The target is a bacterial DUF1330 domain-containing protein.

Target sequence: MNVENQVQPDPEQIALFVKTEGPVCMVNLLKFKERAEYADGRTTDLTGYEAYSLYATQMRKLVEASGGTFHFTAACVGMLLGKVDEEWDWVGIVEYPSTRAMLEIASSEAFQSIEVHRVAGLKGQLNITTQQSDL

Starting nanobody, numbered sequentially along the chain: EVQLVESGGGLVQPGGSLRLSCTASGMTYFYYIMGWYRQAPGNQRELAATIDLLDDTKYADSVKGRFTISRDKNTVYLQMNSLKPEDTAVYYCHLKLYYFGKGAEDYWGQGTQVTVSS

Computed backbone of the complex, before any changes:
Amino acid sequence: MNVENQVQPDPEQIALFVKTEGPVCMVNLLKFKERAEYADGRTTDLTGYEAYSLYATQMRKLVEASGGTFHFTAACVGMLLGKVDEEWDWVGIVEYPSTRAMLEIASSEAFQSIEVHRVAGLKGQLNITTQQSDL
Amino acid sequence: EVQLVESGGGLVQPGGSLRLSCTASGMTYFYYIMGWYRQAPGNQRELAATIDLLDDTKYADSVKGRFTISRDKNTVYLQMNSLKPEDTAVYYCHLKLYYFGKGAEDYWGQGTQVTVSS
Repeated sequence: MNVENQVQPDPEQIALFVKTEGPVCMVNLLKFKERAEYADGRTTDLTGYEAYSLYATQMRKLVEASGGTFHFTAACVGMLLGKVDEEWDWVGIVEYPSTRAMLEIASSEAFQSIEVHRVAGLKGQLNITTQQSDL
Repeated sequence: EVQLVESGGGLVQPGGSLRLSCTASGMTYFYYIMGWYRQAPGNQRELAATIDLLDDTKYADSVKGRFTISRDKNTVYLQMNSLKPEDTAVYYCHLKLYYFGKGAEDYWGQGTQVTVSS
């Protein structure tokens, strides 16, 4: 099984995503850069996590304003079972009321203004579309 | 490379109909808005109609009820009914693509002449 962290969906992934009806819980598996790297070349002492946290703090507000919820955020502290070539640093589970709500946030000027911090801190991720079940 | 292929247009009498199409290719995105802007001689380019990836539409007031925009994958269609002389313009396909990490980018077609005249 191959796992590749990425930062963009492809057109087939987005086509399937937009067809999903109802609320979605997005499972984010995040890998941070060791040091933040800003596109404008600024000097910084921030780690990748610290820069990403600037983005995540504001993103939480945007998500909550749209009716979404940050259900779970946590540091990955080790693998009990399984092997991957590159382990993730953090997991975040974010609920959106719909895929439309998520895309509207992501295309907004508010998101674009904070995404500089995400780009600076994030090496790559998986982003898994899930829907809550009764089990 | 992003490409926009436009078709349709031409000369029609008042009250007639035309259908424009625009196909986008060579792109990646998480979201897009696509549609037409029009420019009559001596005027600024103005919105006619748009549709987004989620099939949400917007129309200029001057075309509501007469123009219908629709989408099939990366091709959009503008059905123009009950055409009036004031609809005479060059119609430009417009694509706004959204990327993570790069914000948004705009792409324009070469333009398609629509002429409504007796």

All structures and effects on binding described here come from computation, not from experiment.

Do the replacements T28N and L54Y weaken predicted binding? No, they strengthen it. In CDR2, Y54 keeps leucine's contacts with target V18, R100 and L103 and adds hydrogen bonds to target T99, while binder D52 gains a salt bridge to target R100. These gains may outweigh the losses in CDR1, where N28 gives up threonine's hydrogen bond to the target's P9 backbone and binder Y31 leaves target S107. This variant becomes the parent sequence.

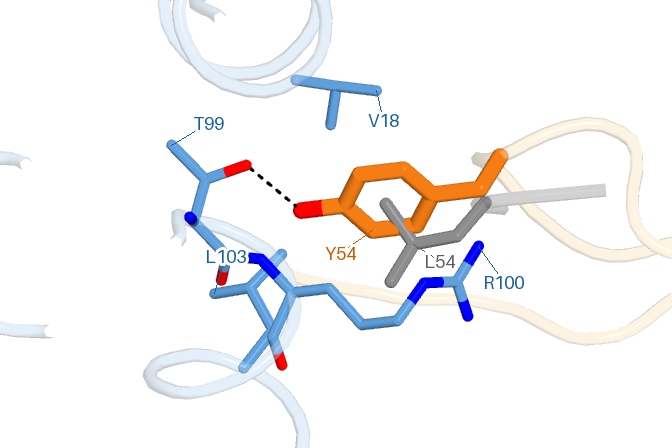
L54Y beside target V18, T99, R100 and L103, with the old side chain gray, the new one orange and target residues blue. These views use one predicted model apiece and draw its polar contacts as dashes; the discussion ignores those that don't recur across predictions.

True or false: compared with the parent sequence, Y29F, D52I, Y54I and Y99E change binding very little. False; predicted binding deteriorates sharply. The variant cannot be placed reliably on the target. Isoleucines can supply neither D52's salt bridge to target R100 nor Y54's side-chain hydrogen bonds, a plausible cost, though the four changes cannot be separated. The parent sequence stays.

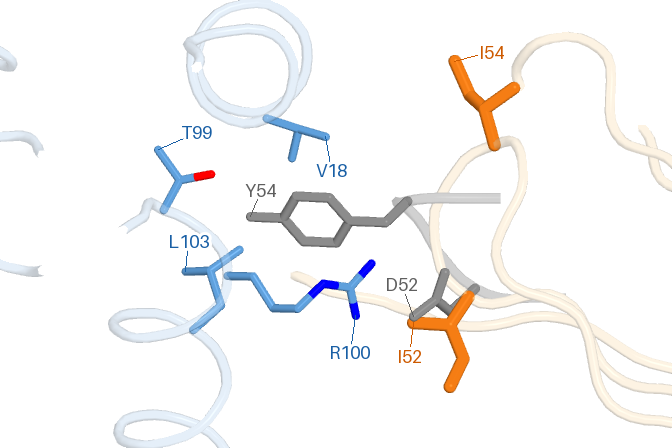
Y54I and D52I laid onto the parent's pose, near target V18, T99, R100 and L103.

Can you say whether M27W, F30M, Y54L and D56E raise predicted binding? They don't; they lower it greatly and are dropped. Again no trustworthy pose emerges. Undoing the binder's tyrosine beside target T99 and removing its ring from target P9, A106 and S107 may both contribute.

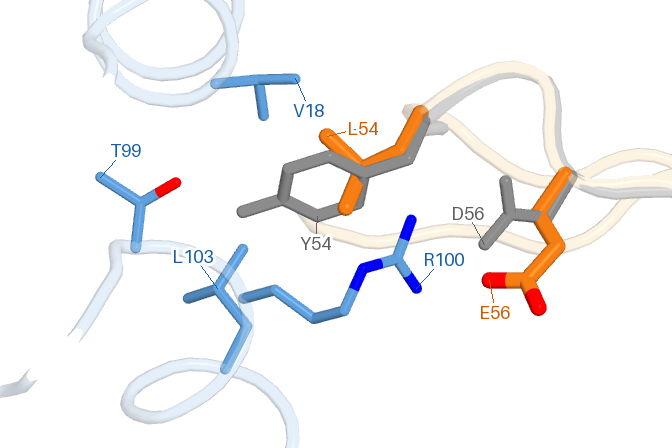
Y54L and D56E laid onto the parent's pose, near target V18, T99, R100 and L103.

Do Y29H and F30M weaken predicted binding? Yes, severely, and neither is kept. Binder Y29 rests against target P11 and I14, which the smaller, more polar histidine only grazes. Binder M30 reaches target L103 but loses P9. Together they seem to leave the nonpolar patch around the target's two prolines poorly covered.

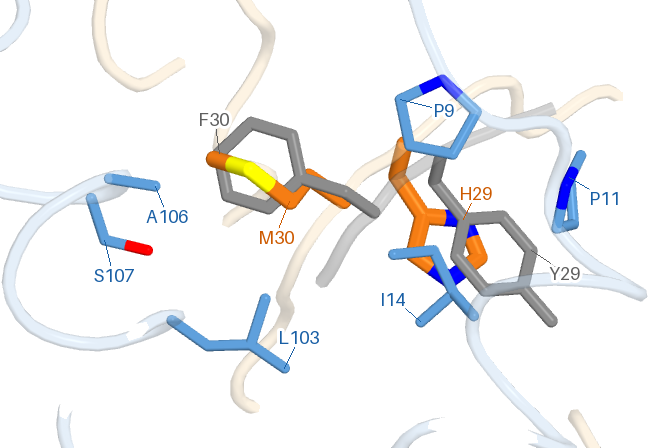
F30M and Y29H with target P9, P11, I14, L103, A106 and S107.

True or false: F30I with K102R makes little difference to binding. False; modelled binding deteriorates, so the parent sequence stands. Binder I30 holds target P9 and A106 but misses S107, and R102 in CDR3 only brushes target E115. New contacts from binder Y31 to target S107 and binder F100 to target R118 apparently do not compensate.

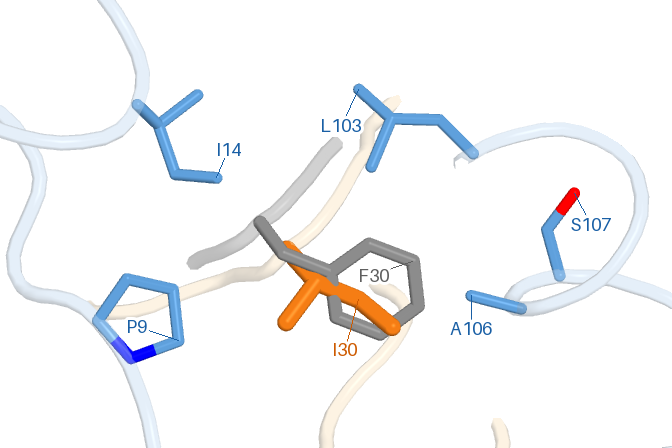
F30I among target P9, I14, L103, A106 and S107.

Would you say F30I raises predicted binding when paired with D56E? It doesn't; the pair lowers it and is set aside. Binder E56 preserves the salt bridge to target R100, while I30 again cedes target S107 to binder Y31. Suspicion falls on the shared isoleucine, although neither trial tests it alone.

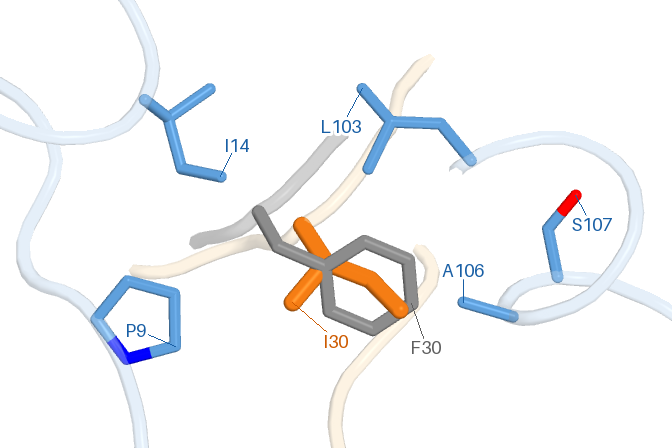
F30I facing target P9, I14, L103, A106 and S107.

Do F100M and G101D in CDR3 weaken predicted binding? Yes, they do, and the parent sequence is unchanged. Binder M100 engages target R118 but loses phenylalanine's packing against target Q8 and F111. Binder D101 trades glycine's backbone hydrogen bond to target E115 for glancing contacts, though binder G103 now bonds to that glutamate. Losing the nonpolar contact with target F111 may be part of the cost.

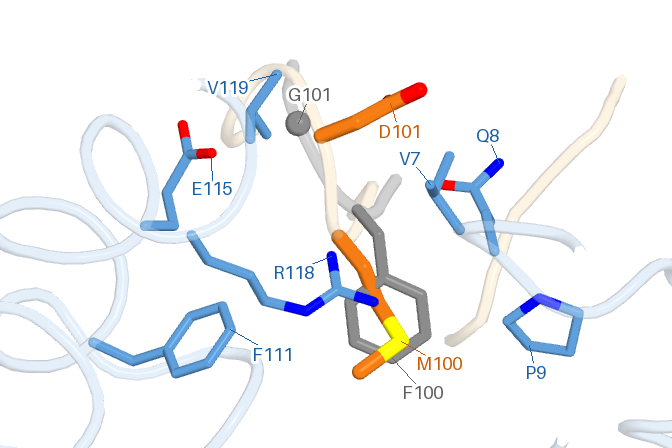
F100M and G101D with target V7, Q8, P9, F111, E115, R118 and V119.

True or false: L53Y, F100L, G101D and G103E leave binding much as it was. False; it is predicted to deteriorate steeply, and all are discarded. Binder Y53 reaches target I14 as well as V18, and L100 retains target F111. However, binder position 101 loses its bond to target E115, and two new carboxylates lie near that acidic residue, so repulsion is possible.

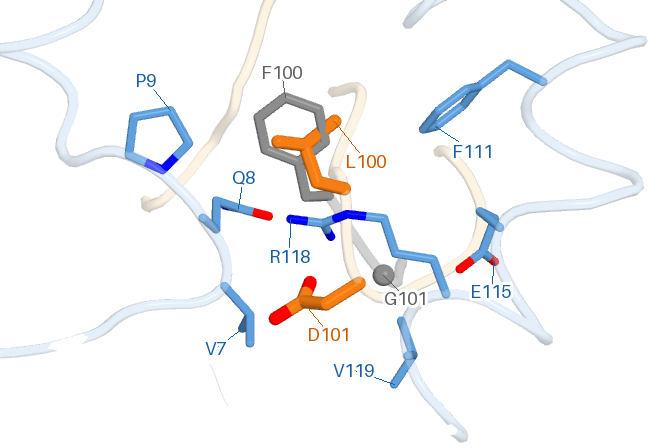
F100L and G101D with target V7, Q8, P9, F111, E115, R118 and V119.

Can you say whether F30I, L53I, F100M and G103P raise predicted binding? They do, and all four enter the parent sequence. This time binder I30 keeps target P9, A106 and S107 and adds I14 and L103. Binder I53 stays on target V18, and M100 lies against target Q8, P9 and F111. CDR3 loses backbone hydrogen bonds to target Q8 and E115, but P103 now rests on target Q112 and K102's backbone bonds to it.

Proline restricts the backbone and may settle the loop in a new position. No single replacement can be credited, but F30I and F100M both appear in earlier setbacks, so their value seems to depend on their company.

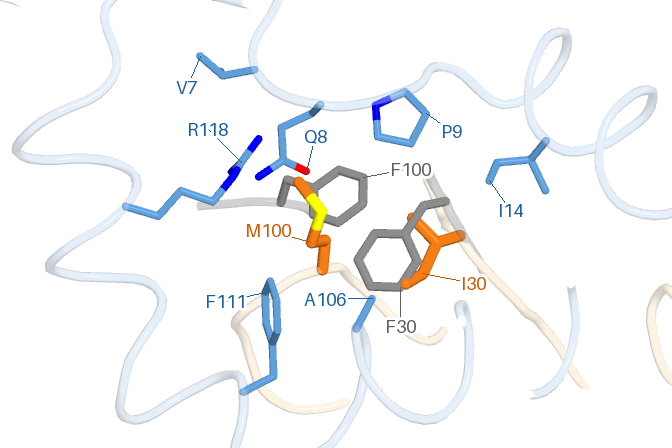
F100M and F30I with target V7, Q8, P9, I14, A106, F111 and R118.

Do I33V, Y54F, M100L and K102R weaken binding? No, predicted binding looks unaffected, and the parent sequence is retained. Binder position 33 makes no lasting contact either way, L100 still meets target Q8 and F111, and R102 keeps the backbone bond to target Q112. Binder F54 loses tyrosine's hydrogen bonds but covers the same patch, suggesting that the ring matters more than the hydroxyl.

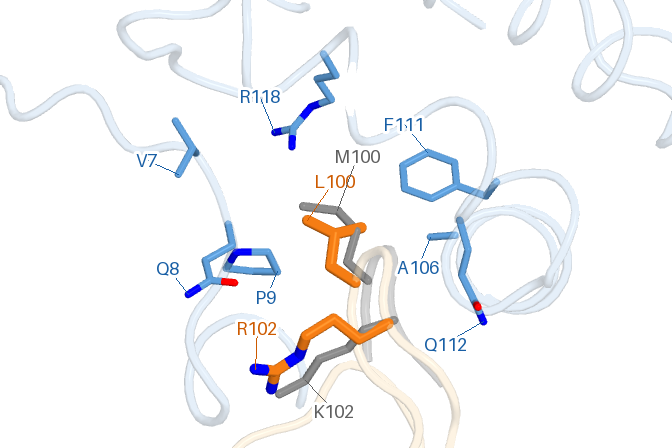
M100L and K102R with target V7, Q8, P9, A106, F111, Q112 and R118.

True or false: Y29M, I30V, I53Y and P103Y hardly alter binding. False; computed binding deteriorates badly, and none is carried forward. The nanobody shifts, its positions 29, 30 and 103 lose steady contact, and its D52 and K102 let go of target R100 and Q112 respectively. Binder Y53 and Y31 find new contacts, apparently a poor exchange for anchors in all three loops.

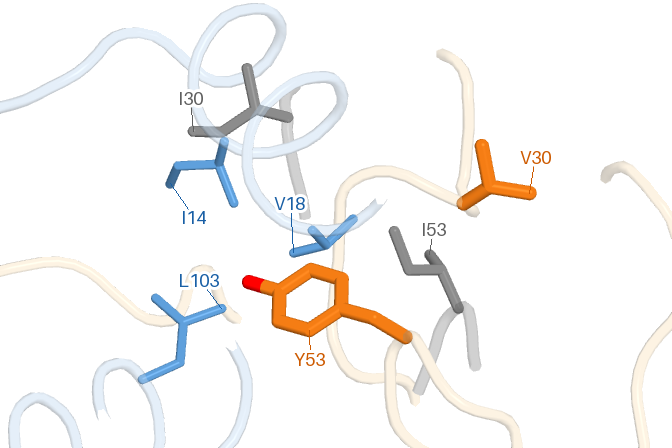
I30V and I53Y near target I14, V18 and L103, with the old binder laid onto the new pose.

Would you say D56E and G101D raise predicted binding? They do, and both join the parent sequence. Binder E56 maintains the salt bridge to target R100 with a longer side chain. In this parent, G101 bonds to the target's A106 backbone; D101 instead skims target Q8, Q112 and E115, while binder Y99 gains a backbone hydrogen bond to target Q112. The proline-containing loop may accommodate aspartate better than the earlier loop does, but the contacts do not settle which replacement helps.

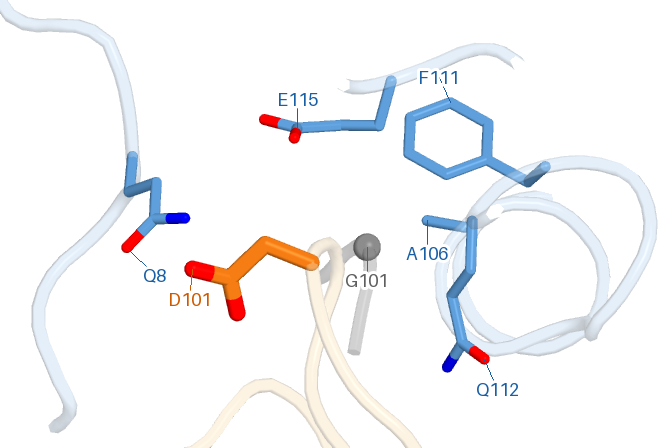
G101D beside target Q8, A106, F111, Q112 and E115.

Do M27W and M100H weaken predicted binding? Yes, they do, so both are dropped. Binder position 27 only grazes target P11 with either residue. Binder H100 keeps target F111 and hydrogen-bonds to Q8 and E115, while binder I30 loses target P9. Polar groups must shed water to form such bonds, which may be why the extra bonds bring no net benefit.

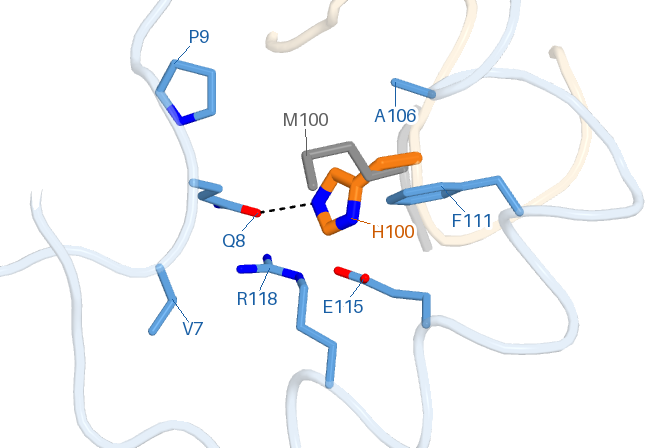
M100H among target V7, Q8, P9, A106, F111, E115 and R118.

True or false: Y99K and P103G change binding very little. False; predicted binding deteriorates, and the parent sequence holds. Binder K99 lacks Y99's backbone bond to target Q112, which position 103 touches only lightly before and after. Glycine's flexibility could make the loop costlier to hold in place.

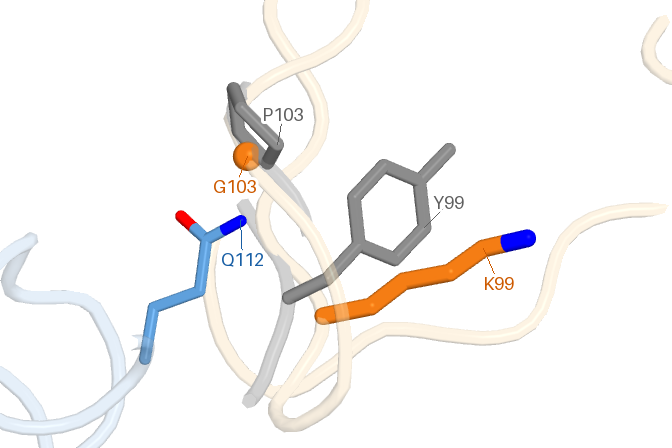
Y99K and P103G beside target Q112.

Can you say whether Y29G and I30Y raise predicted binding? They don't; they lower it drastically and are rejected. Binder G29 has no side chain to lay against target P11. The bulkier Y30 hydrogen-bonds to the target's A106 backbone, but CDR3 loses its packing on target F111 and its bonds to Q112. Changes in one loop thus appear to unseat another.

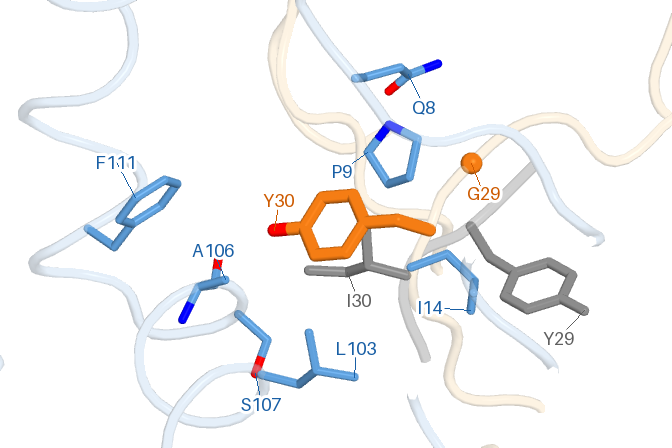
I30Y and Y29G with target Q8, P9, I14, L103, A106, S107 and F111.

Do Y99Q and P103N weaken predicted binding? Yes, and neither is adopted. Binder Q99 keeps the backbone bond to target Q112, N103 still brushes that residue, and binder M100 even adds a bond to it. The contacts do not explain the decline, though lost proline rigidity or tyrosine bulk might.

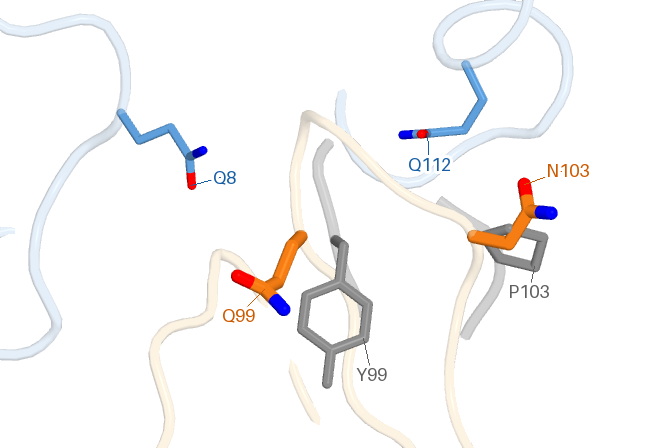
Y99Q and P103N beside target Q8 and Q112.

The best design comes from the twelfth trial. It carries T28N, F30I, L53I, L54Y, D56E, F100M, G101D and G103P, has a confidently modelled interface, and is predicted to bind far better than the starting nanobody.

Final sequence: EVQLVESGGGLVQPGGSLRLSCTASGMNYIYYIMGWYRQAPGNQRELAATIDIYDETKYADSVKGRFTISRDKNTVYLQMNSLKPEDTAVYYCHLKLYYMDKPAEDYWGQGTQVTVSS

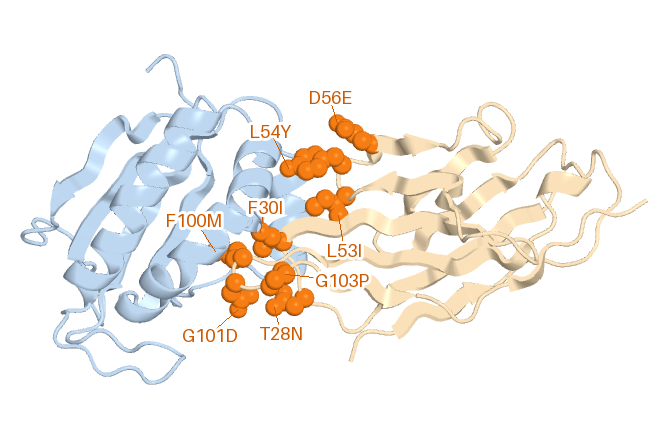
The final complex, with the target pale blue, the binder pale orange and side chains that differ from the start as orange spheres.

In CDR1, the predictions favor tyrosine at 29 against target P11 and a hydrophobic residue at 30 among target P9, I14, A106 and S107. Isoleucine succeeds there only alongside changes in the other loops. In CDR2, they favor acidic residues at 52 and 56 to pair with target R100, an aliphatic residue at 53 on target V18, and an aromatic ring at 54 over target V18, T99, R100 and L103.

In CDR3, they favor keeping Y98 on target S107, with methionine or leucine at 100 against target Q8 and F111. Binder positions 99 and 102 hold target Q112 through their backbones, and the loop fares best with Y99 and P103 in place.

The predictions argue against combinations that remove the tyrosine at binder position 29, make 54 aliphatic, put tyrosine at 53 or histidine at 100, or replace P103. Because every trial changes several residues, these preferences are best read as a set that keeps all three loops on the target together.